The target is a LytTR family DNA-binding domain-containing protein from Spirosomataceae.

Target sequence: MESYSSYSVKQATRATAASYSPTLQGTDIAIYIMGQIQWLSPDEITCLEGEGNYTYVYTCRGKRFLVSRTLKSLTEHLNDTFLRVHKSYIVNTGYIVDRIDDDRVIRLVCGKEVVVARRKIKEIAELLNLYQGRISA

Starting nanobody sequence: QVQLVETGGGLVQPGGSLRLSCAASGFAISDLIIGWARQVPGKGLEWVSRIGGVDYAQYQDSVKGRFTISRDNAKSTVYLQMNSLKPEDTAVYYCAKIGFSGLKLIGLWGQGTQVTVSS

Predicted starting complex, target first:
């Protein structure tokens, strides 16, 4: 039987309090469509996918926007619920619905599947186990 | 100073109901992901439920249909309505806001509230 937690609340509270830095709010991202600005709240974003000097921004409503900014540039708008899982992917951990293929792939509520960087698979799975736990029968 | 404080635990008979409250002070919760975890005797810590952006809620399978998480942003409070309680729901329930700095877990946890389901 696989353990649900190897990390007690006392350990989490102790380590968390020592390292907690409250970046508690993101800021809206300007999306330029046909010469007009639309504002996108970080709480609607499921993930960001970098592609060169552009970034695809996916939403919980299933929309995708192309933004003429790098993934790095957009990070200033994000809060601490976002996790970089690959050089090209930042996910909103609040919208993770499944972890598949032995934690190599994260599925988001919008249906997008995101690849976890090979060298980070174990570390990210351990982090997400503390955050989401395992769903058990 | 920031903190989360849980209230609403207690002793209840099987089949009963309780409503847990998690009050946040020192910060707004509207854009954040807040959840409940429980420390079950002999089983360690396990995730129960969380609520996040646009009130998207998720639940552990064993509590789906019985527990409901909700949020009141004006009061900076998250609730866990627990119905049809069973003895196996007995635990200390913790409210948590968990975040990340790189691959480092950072979080804010409450002190916990005891829920005991016993006849």
């Amino acid at each position: 039987m696989e353990s649900y937690s190897s990390y007690s609340v006392k350990q989490a509270t102790r380590a968390t309090a020592a390292s907690y830095s409250p970046t508690l709010q993101g800021t809206d991202i300007a999306i330029y469509i046909m010469g007009q600005i639309q504002w996108l709240s970080p709480d609607e974003i499921t993930c960001l996918e970098g592609e060169g000097n552009y970034t695809y921004v996916y939403t919980c409503r299933g929309k995708r926007f192309l933004v003429s900014r790098t993934l790095k540039s957009l990070t200033e708008h994000l809060n601490d619920t976002f996790l970089r899982v690959h050089k090209s992917y930042i996910v909103n951990t609040g919208y993770i619905v499944d972890r598949i293929d032995d934690d190599r792939v994260i599925r988001l509520v919008c249906g997008k599947e995101v690849v976890v960087a090979r060298r980070k698979i174990k570390e990210i799975a351990e982090l997400l186990n503390l955050y989401q736990g395992r769903i058990s029968a | 100073q920031v903190q989360l404080v849980e209230t609403g635990g207690g002793l209840v008979q099987p089949g009963g109901s309780l409503r847990l409250s998690c009050a946040a002070s020192g910060f707004a919760i509207s854009d954040l992901i807040i959840g409940w975890a429980r420390q079950v005797p002999g089983k360690g810590l396990e995730w129960v439920s969380r609520i996040g952006g646009v009130d998207y809620a998720q639940y552990q399978d064993s509590v789906k249909g019985r527990f409901t998480i909700s949020r009141d942003n004006a009061k900076s409070t998250v609730y866990l309505q627990m119905n049809s309680l069973k003895p196996e729901d007995t635990a200390v329930y913790y409210c948590a806001k968990i975040g990340f700095s790189g691959l480092k877990l950072i979080g804010l946890w409450g002190q916990g509230t005891q829920v005991t389901v016993s006849s």

All structures and binding outcomes here are computed predictions, not measurements.

## Design 1: Y56T and G99Y

In the starting nanobody, the first incumbent, Tyr56 of CDR2 rests against target Tyr95, Val97 and Val109, while Gly99 of CDR3 grazes target Asp80. Carrying Y56T and G99Y, the binder is predicted to be greatly impaired. No reliable pose emerges. Lost aromatic packing or crowding at position 99 could be responsible, but the swaps cannot be separated.

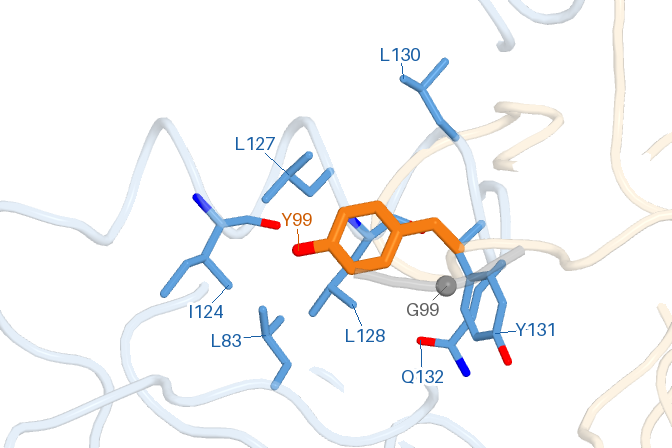
G99Y overlaid on the incumbent's pose, with the old residue gray, the new orange, and target residues including Leu83, Leu127 and Tyr131 blue. The close-ups each come from a single predicted structure, whose polar contacts are dashed; the description keeps to bonds found in a majority of the models.

## Design 2: L103I

Leu103 of CDR3 lies against target Lys120, Glu123, Ile124 and Leu127. Where L103I is made, predicted affinity slips. Isoleucine retains only the Glu123 contact, suggesting that a side chain branched nearer the backbone fits this helical surface poorly.

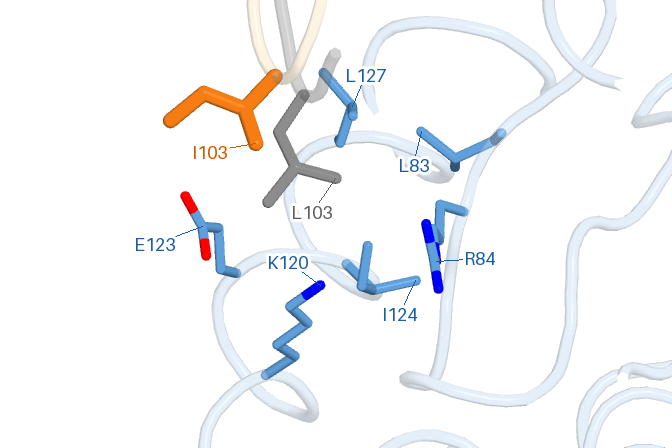
L103I beside target Lys120, Glu123, Ile124 and Leu127.

## Design 3: L108Y

Leu108 of CDR3 leans on Tyr20 in a target loop. With L108Y, the modelled binder binds more weakly than the incumbent. The new tyrosine only skims Tyr20, perhaps because its rigid ring cannot settle where leucine does.

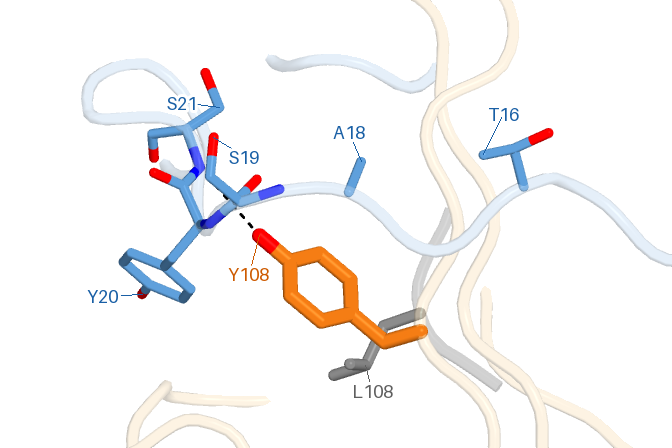
L108Y near target Thr16, Ser19 and Tyr20.

## Design 4: K104Y and L108N

In CDR3, Lys104 brushes target Leu127 and Leu108 meets target Tyr20. Together, K104Y and L108N are likely a large setback. The complex cannot be placed with confidence. Putting polar asparagine in place of a hydrophobic contact is a plausible cause, though this design isolates neither swap.

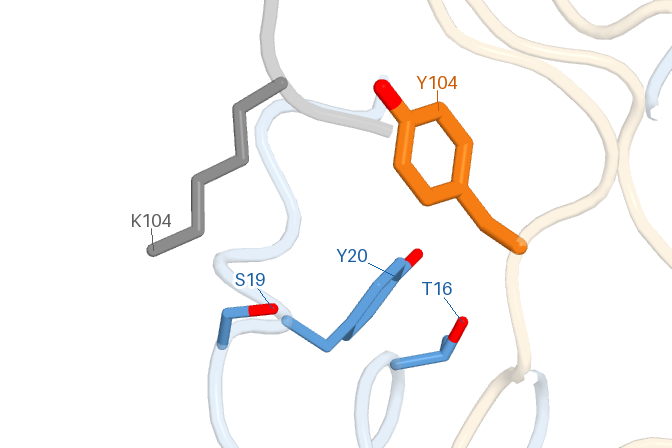
K104Y overlaid on the incumbent's pose, with target Thr16, Ser19 and Tyr20.

## Design 5: G53V

Gly53 of CDR2 hydrogen-bonds through its backbone to target Tyr95. Carrying G53V, the binder is impaired in predicted binding. Valine presses against Tyr95 but the hydrogen bond disappears, as does the contact between framework Trp109 and target Val9. Added bulk may prevent the close backbone approach that glycine allows.

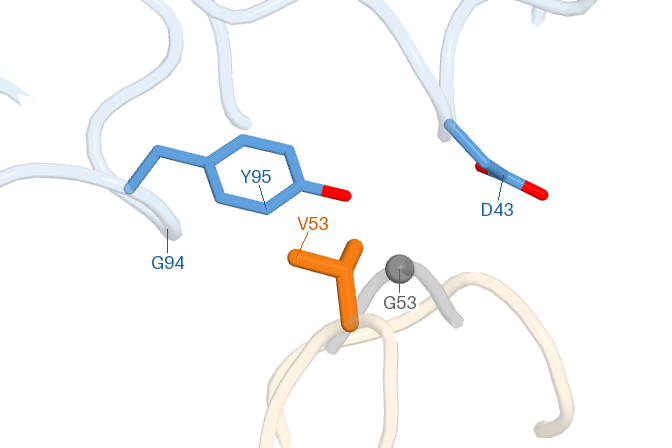
G53V beside target Asp43, Gly94 and Tyr95.

## Design 6: L103Q

Binder Leu103 offers a nonpolar surface to target Lys120, Glu123, Ile124 and Leu127. Where L103Q is made, computed affinity falls. Glutamine trades that packing for a hydrogen bond to the backbone of target Arg84. Taken with the isoleucine result, this suggests that both leucine's shape and its hydrophobicity matter.

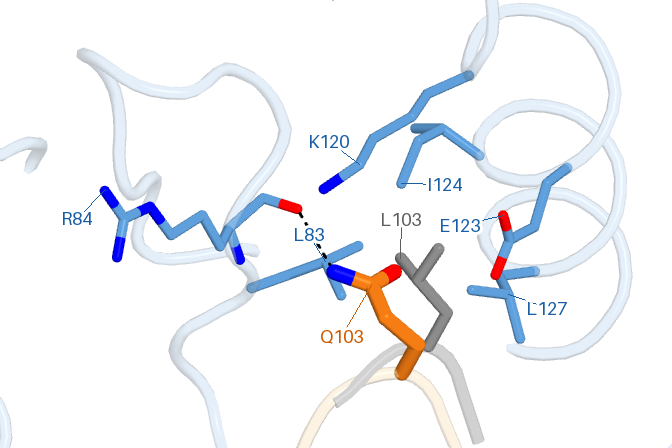
L103Q among target Arg84, Glu123, Ile124 and Leu127.

## Design 7: G107V

Gly107 of CDR3 lightly touches target Thr16, Ala17 and Tyr20. With G107V, the binder is predicted to bind far more strongly, and it becomes the incumbent.

Valine itself merely grazes target Thr13 and Thr16, so its own contacts do not explain the gain. The pose shifts, letting binder Ser30 hydrogen-bond to target Asp43. Binder Asp31 escapes the like charge of Asp43 and bonds to target Asn79 and Asn92. Valine may favor this arrangement by restricting the loop.

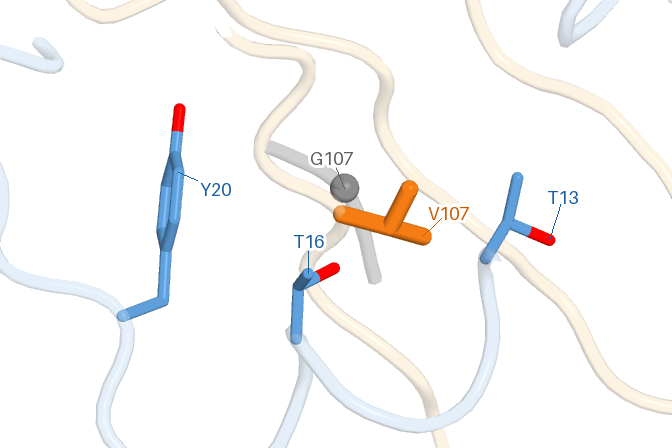
G107V near target Thr13, Thr16 and Tyr20.

## Design 8: D31G

Asp31 of CDR1 now hydrogen-bonds to target Asn79 and Asn92 and lies against target Asp43 and Tyr95. D31G is likely an improvement, and it joins G107V in the incumbent.

Glycine barely reaches the target, but the pose moves again, bringing binder Leu32, Ile33 and Arg50 against target Asn79, Thr81 and Ile135, respectively. Removing a carboxylate from an acidic neighborhood may be worth more than its hydrogen bonds.

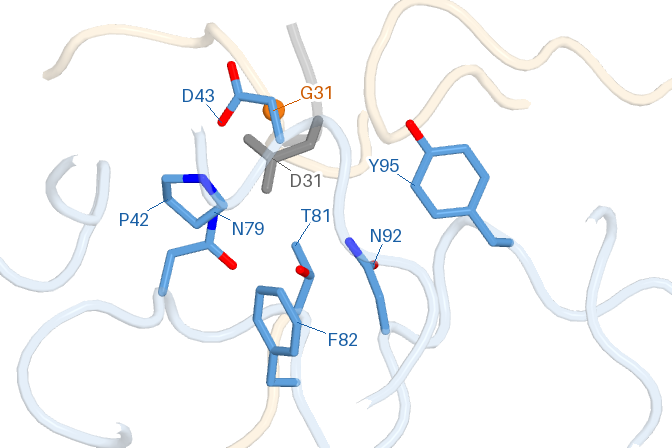
D31G near target Asp43, Asn79, Thr81 and Asn92.

## Design 9: G102L and V107M

In CDR3, Gly102 skims target Leu83, and Val107 now skims target Ala12. Carrying G102L and V107M, the binder is expected to be severely impaired relative to the incumbent. Leucine finds no lasting partner, while the backbone of Met107 bonds to target Tyr20. These contacts do not explain so large a loss, and either swap might distort the loop.

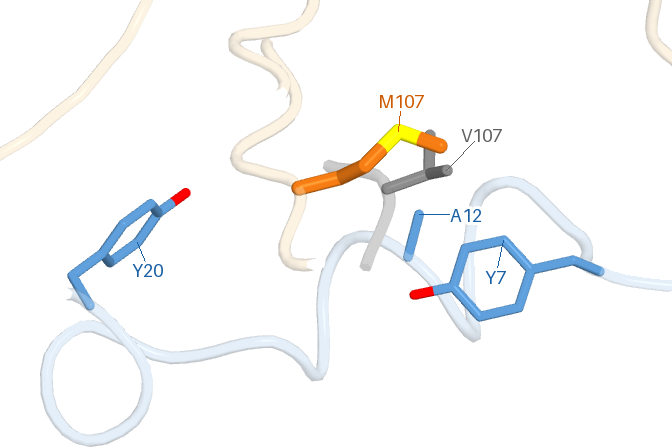
V107M with target Tyr7, Ala12 and Tyr20.

## Design 10: S30K

Ser30 of CDR1 hydrogen-bonds to target Asp43. Where S30K is made, predicted affinity is essentially preserved, and the incumbent stays. Lysine forms a salt bridge with the same aspartate, but the cost of desolvating and ordering its long side chain may cancel the attraction.

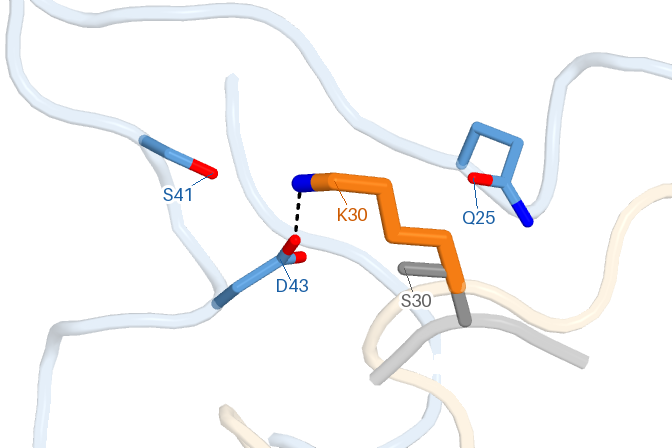
S30K beside target Gln25, Ser41 and Asp43.

## Design 11: K104Y

Lys104 of CDR3 makes only glancing contact with target Leu127. With K104Y alone, the modelled binder binds about as strongly as the incumbent, which is retained. The pose shifts, yet tyrosine remains peripheral, brushing target Ala12 and Leu127. This tolerance points toward L108N as the liability in design 4, although the background differs.

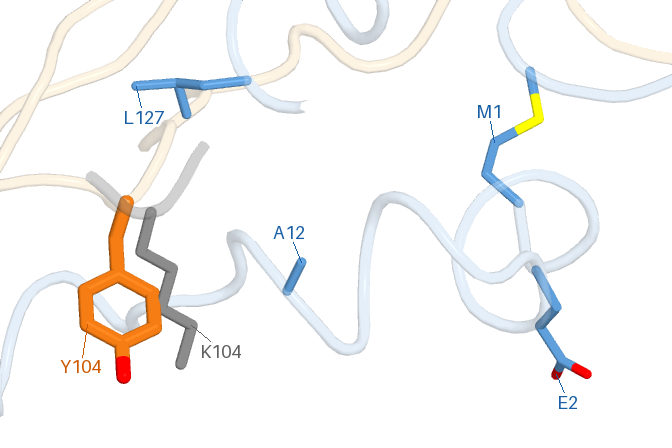
K104Y near target Ala12 and Leu127.

## Design 12: S30K and G52A

Binder Ser30 bonds to target Asp43, while Gly52 of CDR2 scarcely reaches target Gly94. The pairing of S30K and G52A is likely an improvement, and both enter the incumbent.

Lys30 again forms its salt bridge, and Ala52 settles against Gly94. The backbone of binder Val107 also gains a hydrogen bond with that of target Ala15. Since S30K alone is neutral, the gain appears to need G52A, by itself or together with the lysine. Its methyl group probably fills a small gap over the target glycine.

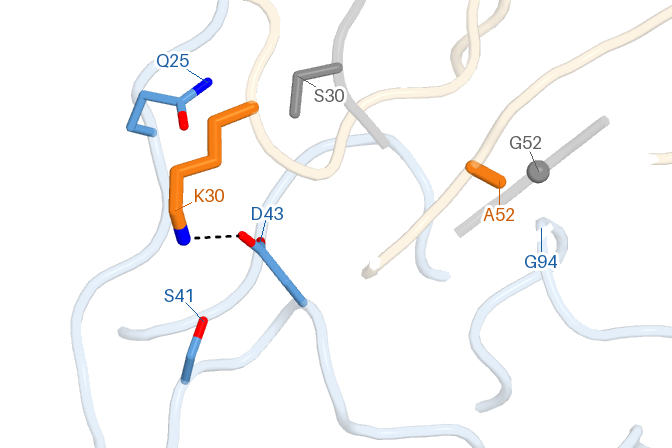
S30K and G52A with target Gln25, Asp43 and Gly94.

## Design 13: G53F and L108F

Binder Gly53 now brushes target Asp43 and Tyr95, and binder Leu108 rests on target Tyr20. Carrying G53F and L108F, the binder is heavily impaired in computed binding. Both rings find partners, Phe53 on target Gly94 and Tyr95 and Phe108 on Tyr20. However, binder Val54 loses its hold on target Asp43, Glu44 and Tyr95. Bulk at position 53 may displace CDR2, though either swap could contribute.

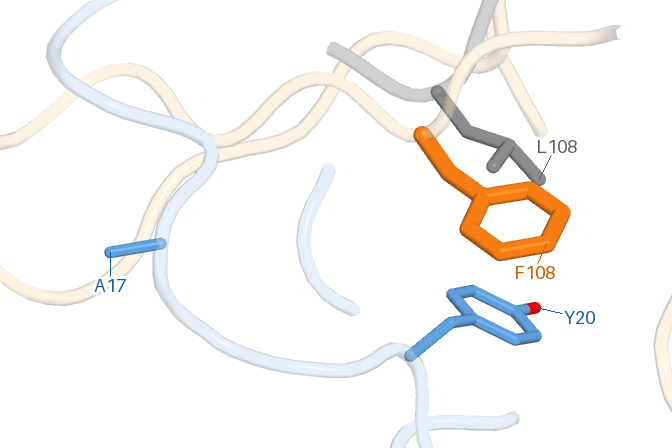
L108F beside target Ala17 and Tyr20.

## Design 14: R50F

Arg50 of CDR2 hydrogen-bonds to target Tyr131 and lies along the helix bearing Tyr131, Gln132 and Ile135. Where R50F is made, predicted affinity holds roughly steady, and the swap is not kept. Phenylalanine contacts only Tyr131. Aromatic packing and a new backbone hydrogen bond between binder Val54 and target Asp43 may offset the losses.

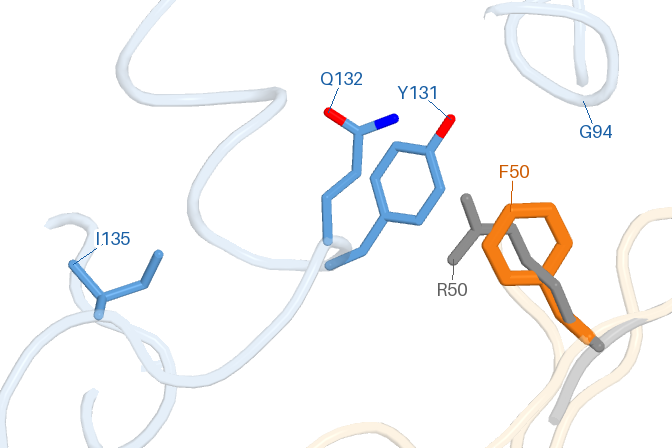
R50F beside target Tyr131, Gln132 and Ile135.

## Design 15: L105Y

Leu105 of CDR3 sits against target Leu130 and Tyr131. With L105Y, the binder is expected to bind about as strongly as the incumbent, which stands. Tyrosine keeps both contacts and hydrogen-bonds to the Leu130 backbone, but binder Leu103 loses target Ile124, possibly cancelling the benefit.

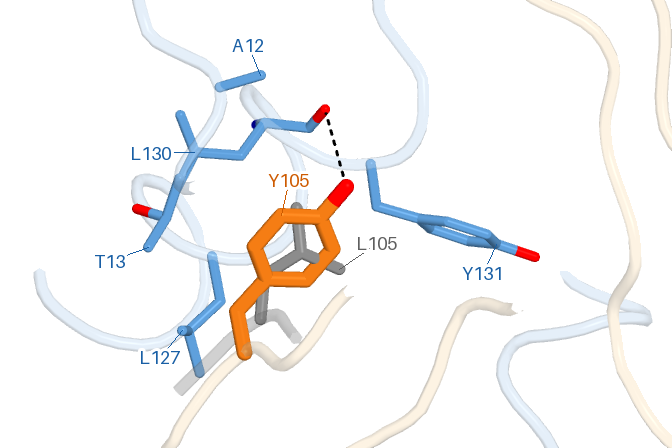
L105Y near target Leu127, Leu130 and Tyr131.

## The resulting binder

Design 12 is the best of the series. It carries S30K, D31G, G52A and G107V, has a confidently modelled interface, and is predicted to bind far better than the starting nanobody.

Its sequence: QVQLVETGGGLVQPGGSLRLSCAASGFAIKGLIIGWARQVPGKGLEWVSRIAGVDYAQYQDSVKGRFTISRDNAKSTVYLQMNSLKPEDTAVYYCAKIGFSGLKLIVLWGQGTQVTVSS

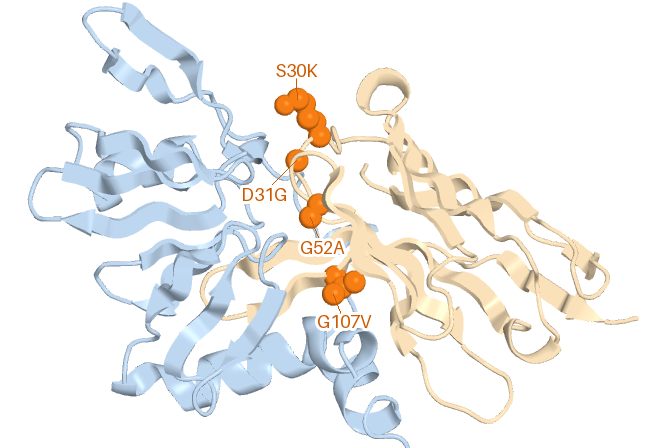
The whole final complex, with the target pale blue, the binder pale orange, and side chains that differ from the start as orange spheres.

## What the target wants

The predictions favor a largely hydrophobic CDR3. Binder Ile98, Phe100, Leu103 and Leu105 cover target Leu83 and the helical surface from Glu123 to Tyr131, while binder Ile106 and Leu108 meet target Tyr20. Leucine outperforms the alternatives tried at 103 and 108, and valine is strongly preferred to glycine at 107. Binder Lys97 adds a salt bridge to target Asp80, and binder Tyr56 covers target Tyr95, Val97 and Val109, though neither is tested alone.

Near target Asp43, Gly94 and Tyr95, the predictions favor small binder residues: glycine at 31 and 53 and alanine at 52. Position 30 accepts serine or lysine, and 50, 104 and 105 tolerate aromatic rings without gain. The features to avoid are an aspartate at 31, bulk at 53, and swaps that give up packing at 103 or 108.